Point mutations in a nanobody directed at a RelE/ParE family toxin

The surface considered here belongs to a type II toxin-antitoxin system RelE/ParE family toxin from Niveispirillum sp. It combines a helical region near the N-terminus with a proline-containing loop and, near the C-terminus, the end of a strand and the loop that follows. All structures and effects on binding described below are computational predictions, and none comes from an experiment.

Target sequence: MPITWTAEAIGDLQSIRLYIADFNPAAAEGMARRLLDAAEGLVLFPARGERVAGNRRRLSTVPPYSIYYMLEQEQVVILRVLHDRRDISAL

Starting nanobody (VHH): QVQLVESGGGLVQAGGSLRLSCAASGRTSDIFLVGWFRQAPGKEREFVAAIEWDSGITYYADSVKGRFTISRDNAKNTVYLQMNSLKPEDTAVYYCAARRDPRGYPPRSGFAYWGQGTQVTVSS

Residues are numbered sequentially along each chain, with no antibody numbering scheme. Mutations always belong to the binder, and each variant is compared with the parent sequence, meaning the best design up to that point. The starting nanobody cannot be placed on the target with confidence.

1. P106S, in CDR3, is predicted to boost binding. The nanobody now adopts a defined pose, although Ser106 makes no consistent contact with the target. The benefit is presumably indirect: removing the proline ring may let the loop take a shape that suits the surface. This variant becomes the parent sequence.

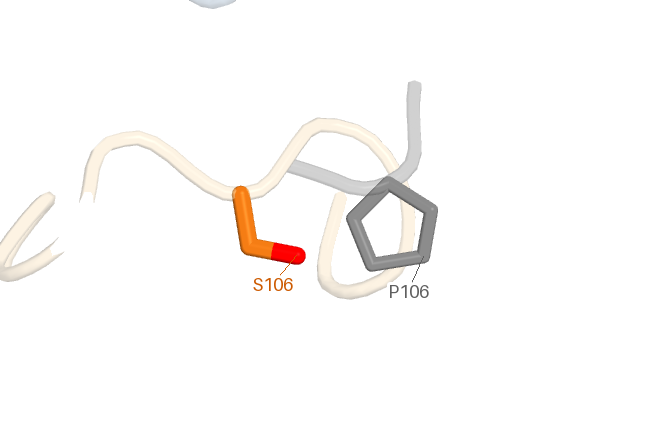
P106S, with the old binder overlaid on the new pose and the old side chain gray, the new one orange and target residues blue, though none is near enough to appear here. Here and below, any dashes link polar atoms that lie close in one sampled model; the description keeps to bonds found in a majority of the models.

2. L33V in CDR1 and P102H in CDR3 together have a strongly negative predicted effect. In the parent, Leu33 lies against target Tyr19 and Phe23, and Pro102 against target Tyr19; the variant has no reliable pose. A shorter valine and a more polar histidine may cover this aromatic patch poorly, but their effects cannot be separated. Neither is retained.

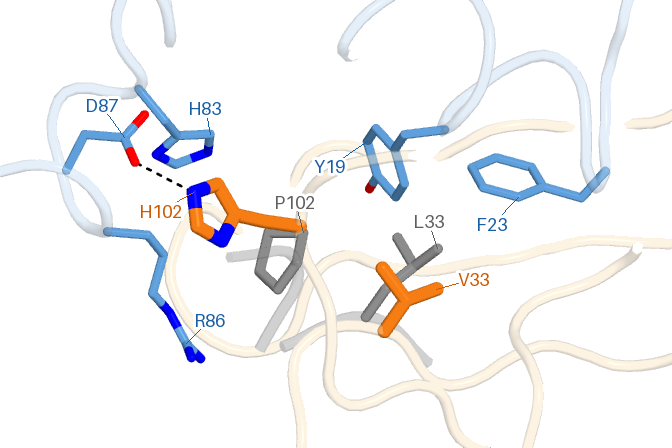
P102H and L33V, shown with target Tyr19, Phe23, His83, Arg86 and Asp87.

3. The variant carrying F32H, L33P, I57M and G104Q is far inferior by the score. Binder Phe32 had rested on target Tyr19, His83 and Arg85, Leu33 on Tyr19 and Phe23, and Ile57 on Pro64, while Gly104 grazed Ser15 and Arg86. The pose now becomes uncertain. Proline could distort CDR1, and histidine offers less nonpolar surface than phenylalanine, but no single mutation can be blamed. The parent sequence stands.

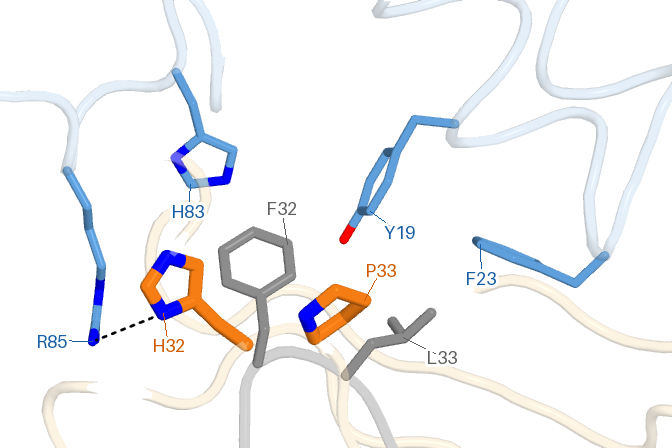
F32H and L33P beside target Tyr19, Phe23, His83 and Arg85.

4. F32I, in CDR1, is predicted to be helpful. Isoleucine gives up the contact with target His83 but keeps those with Tyr19 and Arg85, and the backbone of binder Ser29 and Ile31 now hydrogen-bonds to target Arg85. Binder Glu52 trades a hydrogen bond to target Tyr19 for packing on Pro64, while binder Leu33 leaves target Tyr19 and binder Ile57 leaves target Pro64. The smaller side chain probably lets CDR1 settle closer to the arginine. Ile32 is carried forward.

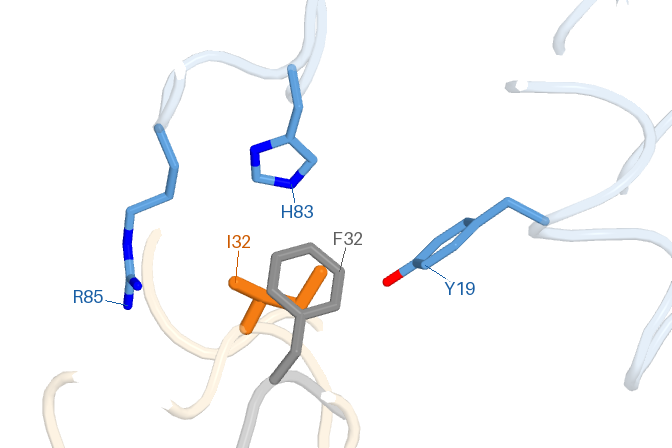
F32I among target Tyr19, His83 and Arg85.

5. Combining D54S and Y59W in CDR2 is predicted to diminish binding sharply. Binder Asp54 had formed a salt bridge with target Arg85, and binder Tyr59 had fitted against target Ile20, Phe23 and Ala27. No dependable pose remains. Serine cannot supply the charge and tryptophan may be too bulky for the site, so either could be responsible. Both are discarded.

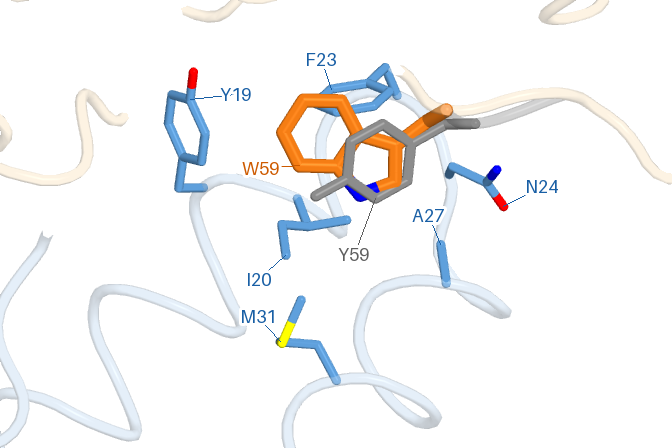
Y59W with target Tyr19, Ile20, Phe23, Asn24, Ala27 and Met31.

6. R108G, in CDR3, is predicted to be harmless, with no clear gain. Glycine loses the arginine's packing against target Leu18, while binder Arg99 gains contact with target Asp22. The Leu18 contact thus appears dispensable, or is offset by the new one. The parent sequence keeps Arg108.

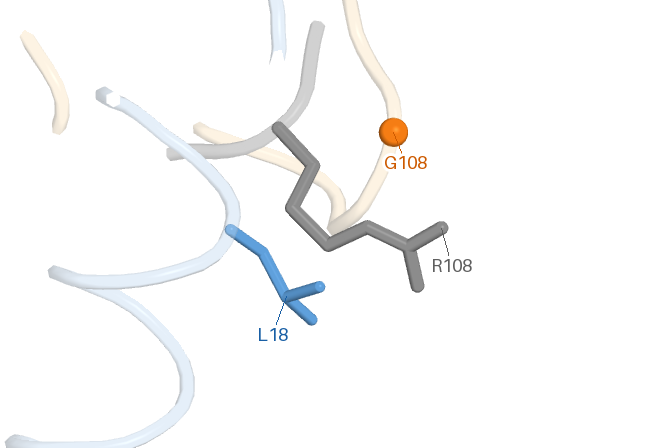
R108G next to target Leu18.

7. With I57V in CDR2 and P102F in CDR3, the variant is superior by the score. Valine preserves the isoleucine's contact with target Pro63. Where Pro102 met only target Arg85, Phe102 reaches Tyr19, His83 and Arg86. An aromatic ring suits such neighbors, since it can pack against both other rings and the flat end of an arginine. This makes Phe102 the likelier source of the gain, though it is not tested alone. Both mutations enter the parent sequence.

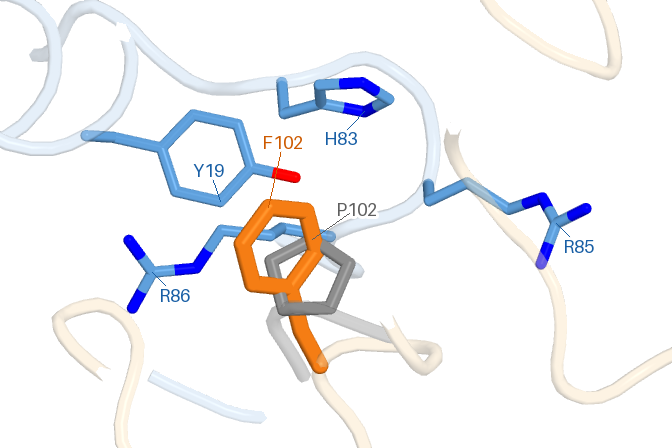
P102F with target Tyr19, His83, Arg85 and Arg86.

8. R108G, applied to this new parent, again leaves predicted binding essentially unchanged. Arg108 by now has no persistent contact with the target, and glycine merely brushes target Asp22. The side chain seems to contribute little, and the mutation is not adopted.

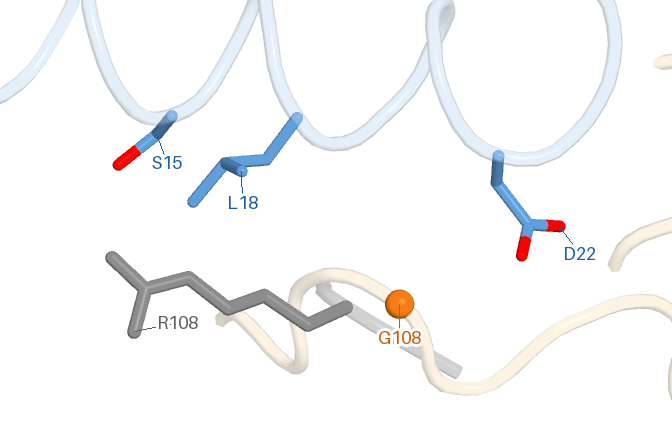
R108G near target Ser15, Leu18 and Asp22.

9. For S55Y, in CDR2, the predicted effect is strongly negative. Serine only skims target Pro63 and Pro64, whereas tyrosine presses on Pro64, His83 and Asp84. At the same time, binder Phe102 loses its contact with target Arg86. The large ring may displace the neighboring interface, which would explain why added contact brings no benefit. Ser55 stays.

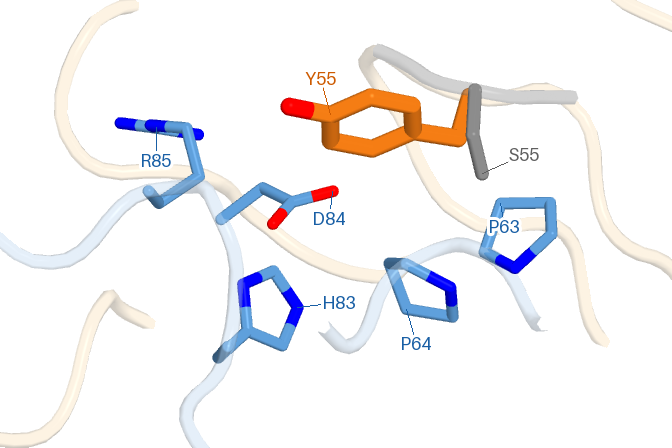
S55Y with target Pro63, Pro64, His83, Asp84 and Arg85.

10. V34I in CDR1, together with Y105T, R108G and A112D in CDR3, is predicted to boost binding. Positions 34, 105 and 112 have no lasting target contact before or after, and Gly108 comes only lightly against target Leu18, Tyr19 and Asp22. These contacts do not account for the gain. R108G alone was neutral, so the other mutations, or the combination, may act through loop shape or internal packing. All four are carried forward.

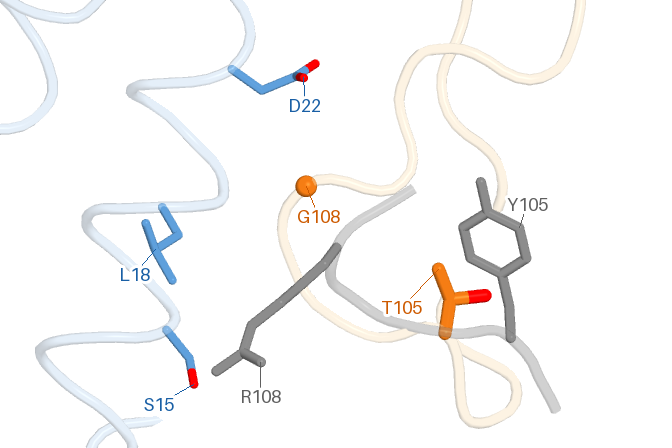
Y105T and R108G, shown with target Ser15, Leu18 and Asp22.

11. The pair I32F and D101E is predicted to be very harmful. In CDR3, Asp101 had packed against target Arg85 and formed a salt bridge with it; glutamate, despite its identical charge, no longer engages the target. In CDR1, Phe32 contacts target Tyr19 and His83 in place of Arg85. Binder Leu33 and Glu52 return to target Tyr19, while binder Glu52, Val57 and Tyr59 lose target Pro64, Pro63 and Ala27, respectively. This partly reverses the rearrangement in variant 4, so both mutations may contribute, and the parent sequence is kept.

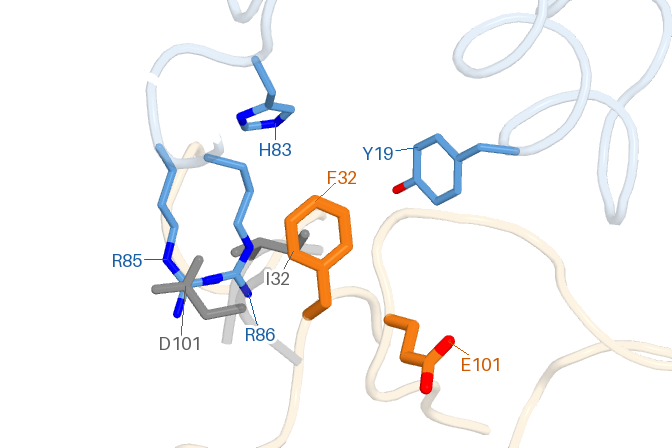
I32F and D101E with target Tyr19, His83, Arg85 and Arg86.

12. S29F, in CDR1, gives a variant that is markedly inferior by the score. The backbone hydrogen bond to target Arg85 survives, and the ring gains no target contact, so the contacts leave the loss unexplained. A bulky nonpolar group may simply be ill suited to this part of the loop. Ser29 is retained.

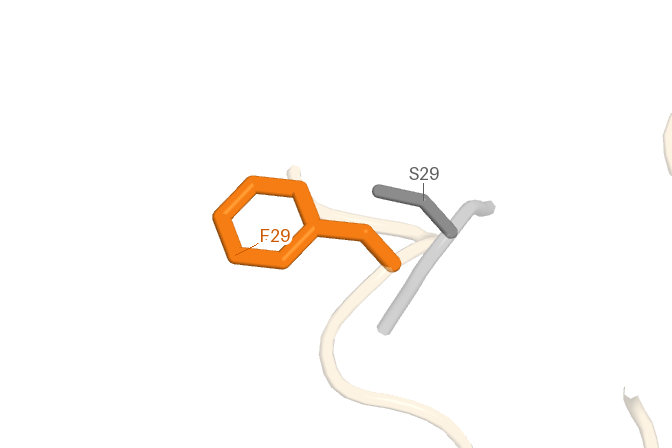
S29F, with no target residue near enough to be drawn.

13. S55V in CDR2 with P107I in CDR3 is predicted to diminish binding. Valine packs on target Pro64, which serine only grazed, but isoleucine loses the contacts that Pro107 made with target Ser15 and Tyr19. Losing a rigid ring against the helix is a plausible cause, although extra bulk at position 55 was also unfavorable in variant 9. Neither mutation is kept.

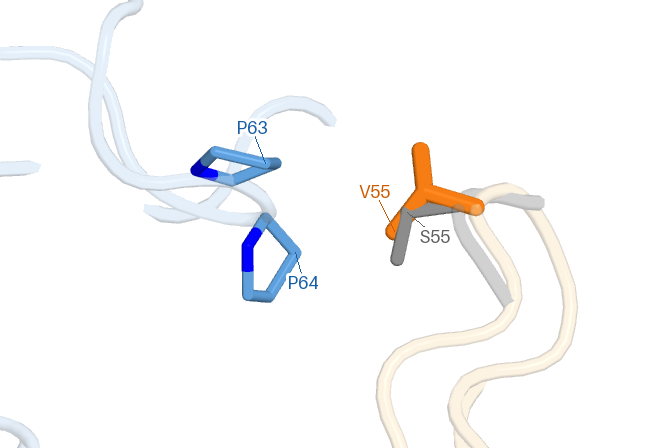
S55V beside target Pro63 and Pro64.

14. The predicted effect of S55T, Y59G, R99L and G110E is severely negative. Binder Arg99, in CDR3, had formed a salt bridge with target Asp22, hydrogen-bonded to the backbone of Tyr19 and packed on Tyr19 and Phe23; leucine can make neither polar interaction. Glycine removes the Tyr59 ring from target Ile20, Phe23 and Ala27. Ser55 and Gly110 made only slight contacts, but Glu110 could bring a like charge near target Asp22. The variant has no credible pose, the causes cannot be disentangled, and the parent sequence stands.

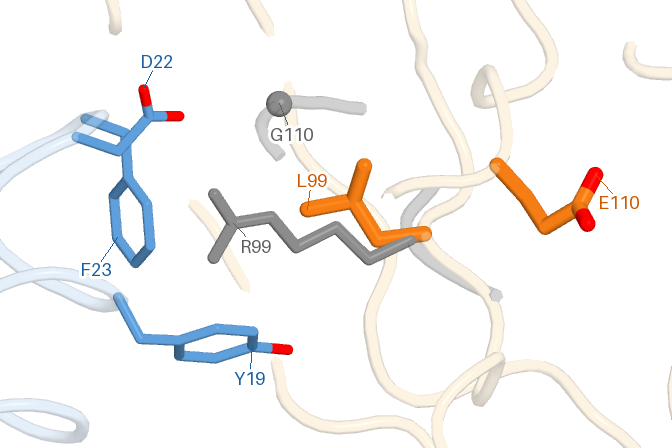
R99L and G110E, overlaid on the parent's pose, with target Tyr19, Asp22 and Phe23.

15. E52L, in CDR2, is predicted to be highly harmful. Glu52 packs against target Pro64 and hydrogen-bonds to His83, and with leucine the nanobody can no longer be placed reliably. Leucine is similar in size but cannot form that bond, which suggests that the polar end of glutamate matters. Glu52 remains.

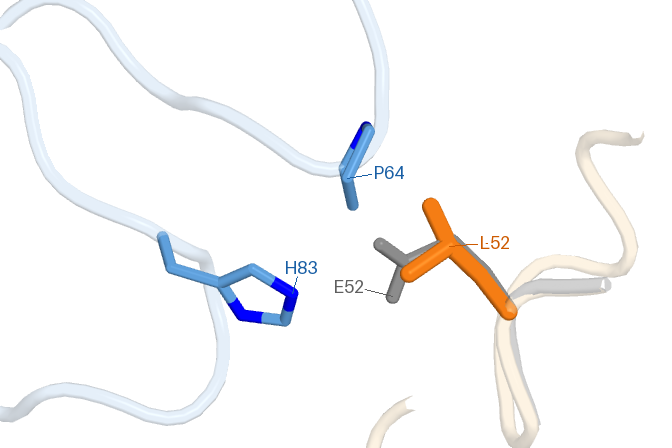
E52L, overlaid on the parent's pose, with target Pro64 and His83.

16. G108N, in CDR3, is neutral by the score. Glycine lightly touches target Leu18, Tyr19 and Asp22, and asparagine just grazes Tyr19. As in variants 6 and 8, the position appears tolerant, and Gly108 is kept.

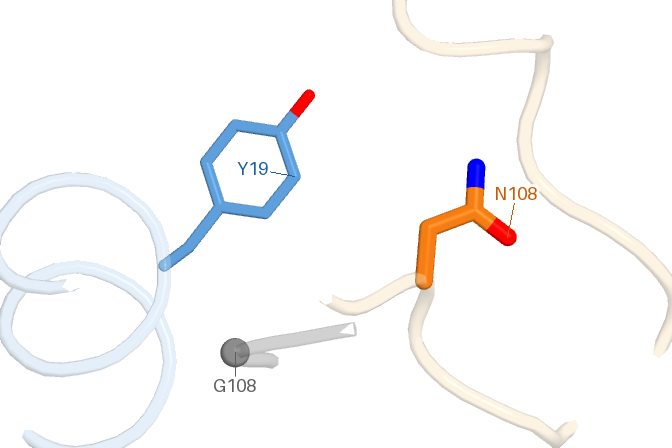
G108N, with the old binder overlaid on the new pose, near target Tyr19.

The best design overall is variant 10, which carries F32I, V34I, I57V, P102F, Y105T, P106S, R108G and A112D. It is far superior to the starting nanobody by the score, and its interface is predicted with confidence.

Final sequence: QVQLVESGGGLVQAGGSLRLSCAASGRTSDIILIGWFRQAPGKEREFVAAIEWDSGVTYYADSVKGRFTISRDNAKNTVYLQMNSLKPEDTAVYYCAARRDFRGTSPGSGFDYWGQGTQVTVSS

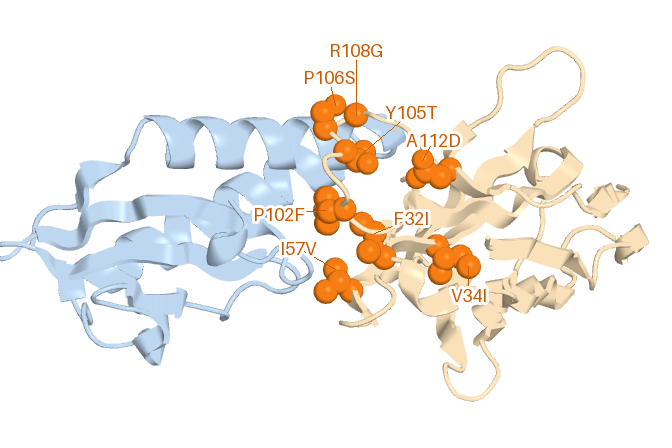
The final complex, with the target pale blue, the binder pale orange and the side chains that differ from the start as orange spheres.

On the helical region, the predictions favor nonpolar and aromatic cover. Binder Leu33, Phe47, Tyr59 and Phe111 gather around target Phe23, and binder Phe102 and Pro107 lie on target Tyr19. Binder Arg99 adds a positive charge opposite target Asp22, and the backbone of framework Tyr60 bonds to target Asn24. Around target Arg85, the preferred arrangement is short acidic side chains at binder positions 54 and 101, backbone hydrogen bonds from 29 and 31, and isoleucine rather than phenylalanine at 32. Binder Glu52 links target Pro64 and His83, with Val57 against the proline loop. Several of these preferences rest on modelled contacts or combined mutations alone.

The clearest changes to avoid are large aromatic residues at binder positions 29 and 55 and a nonpolar replacement for Glu52. Variants altering Leu33, Asp54, Tyr59, Arg99, Asp101 or Pro107 also fare poorly, though always alongside other mutations. Position 108 tolerates varied side chains, while serine is favored over proline at 106 even without a steady contact with the target.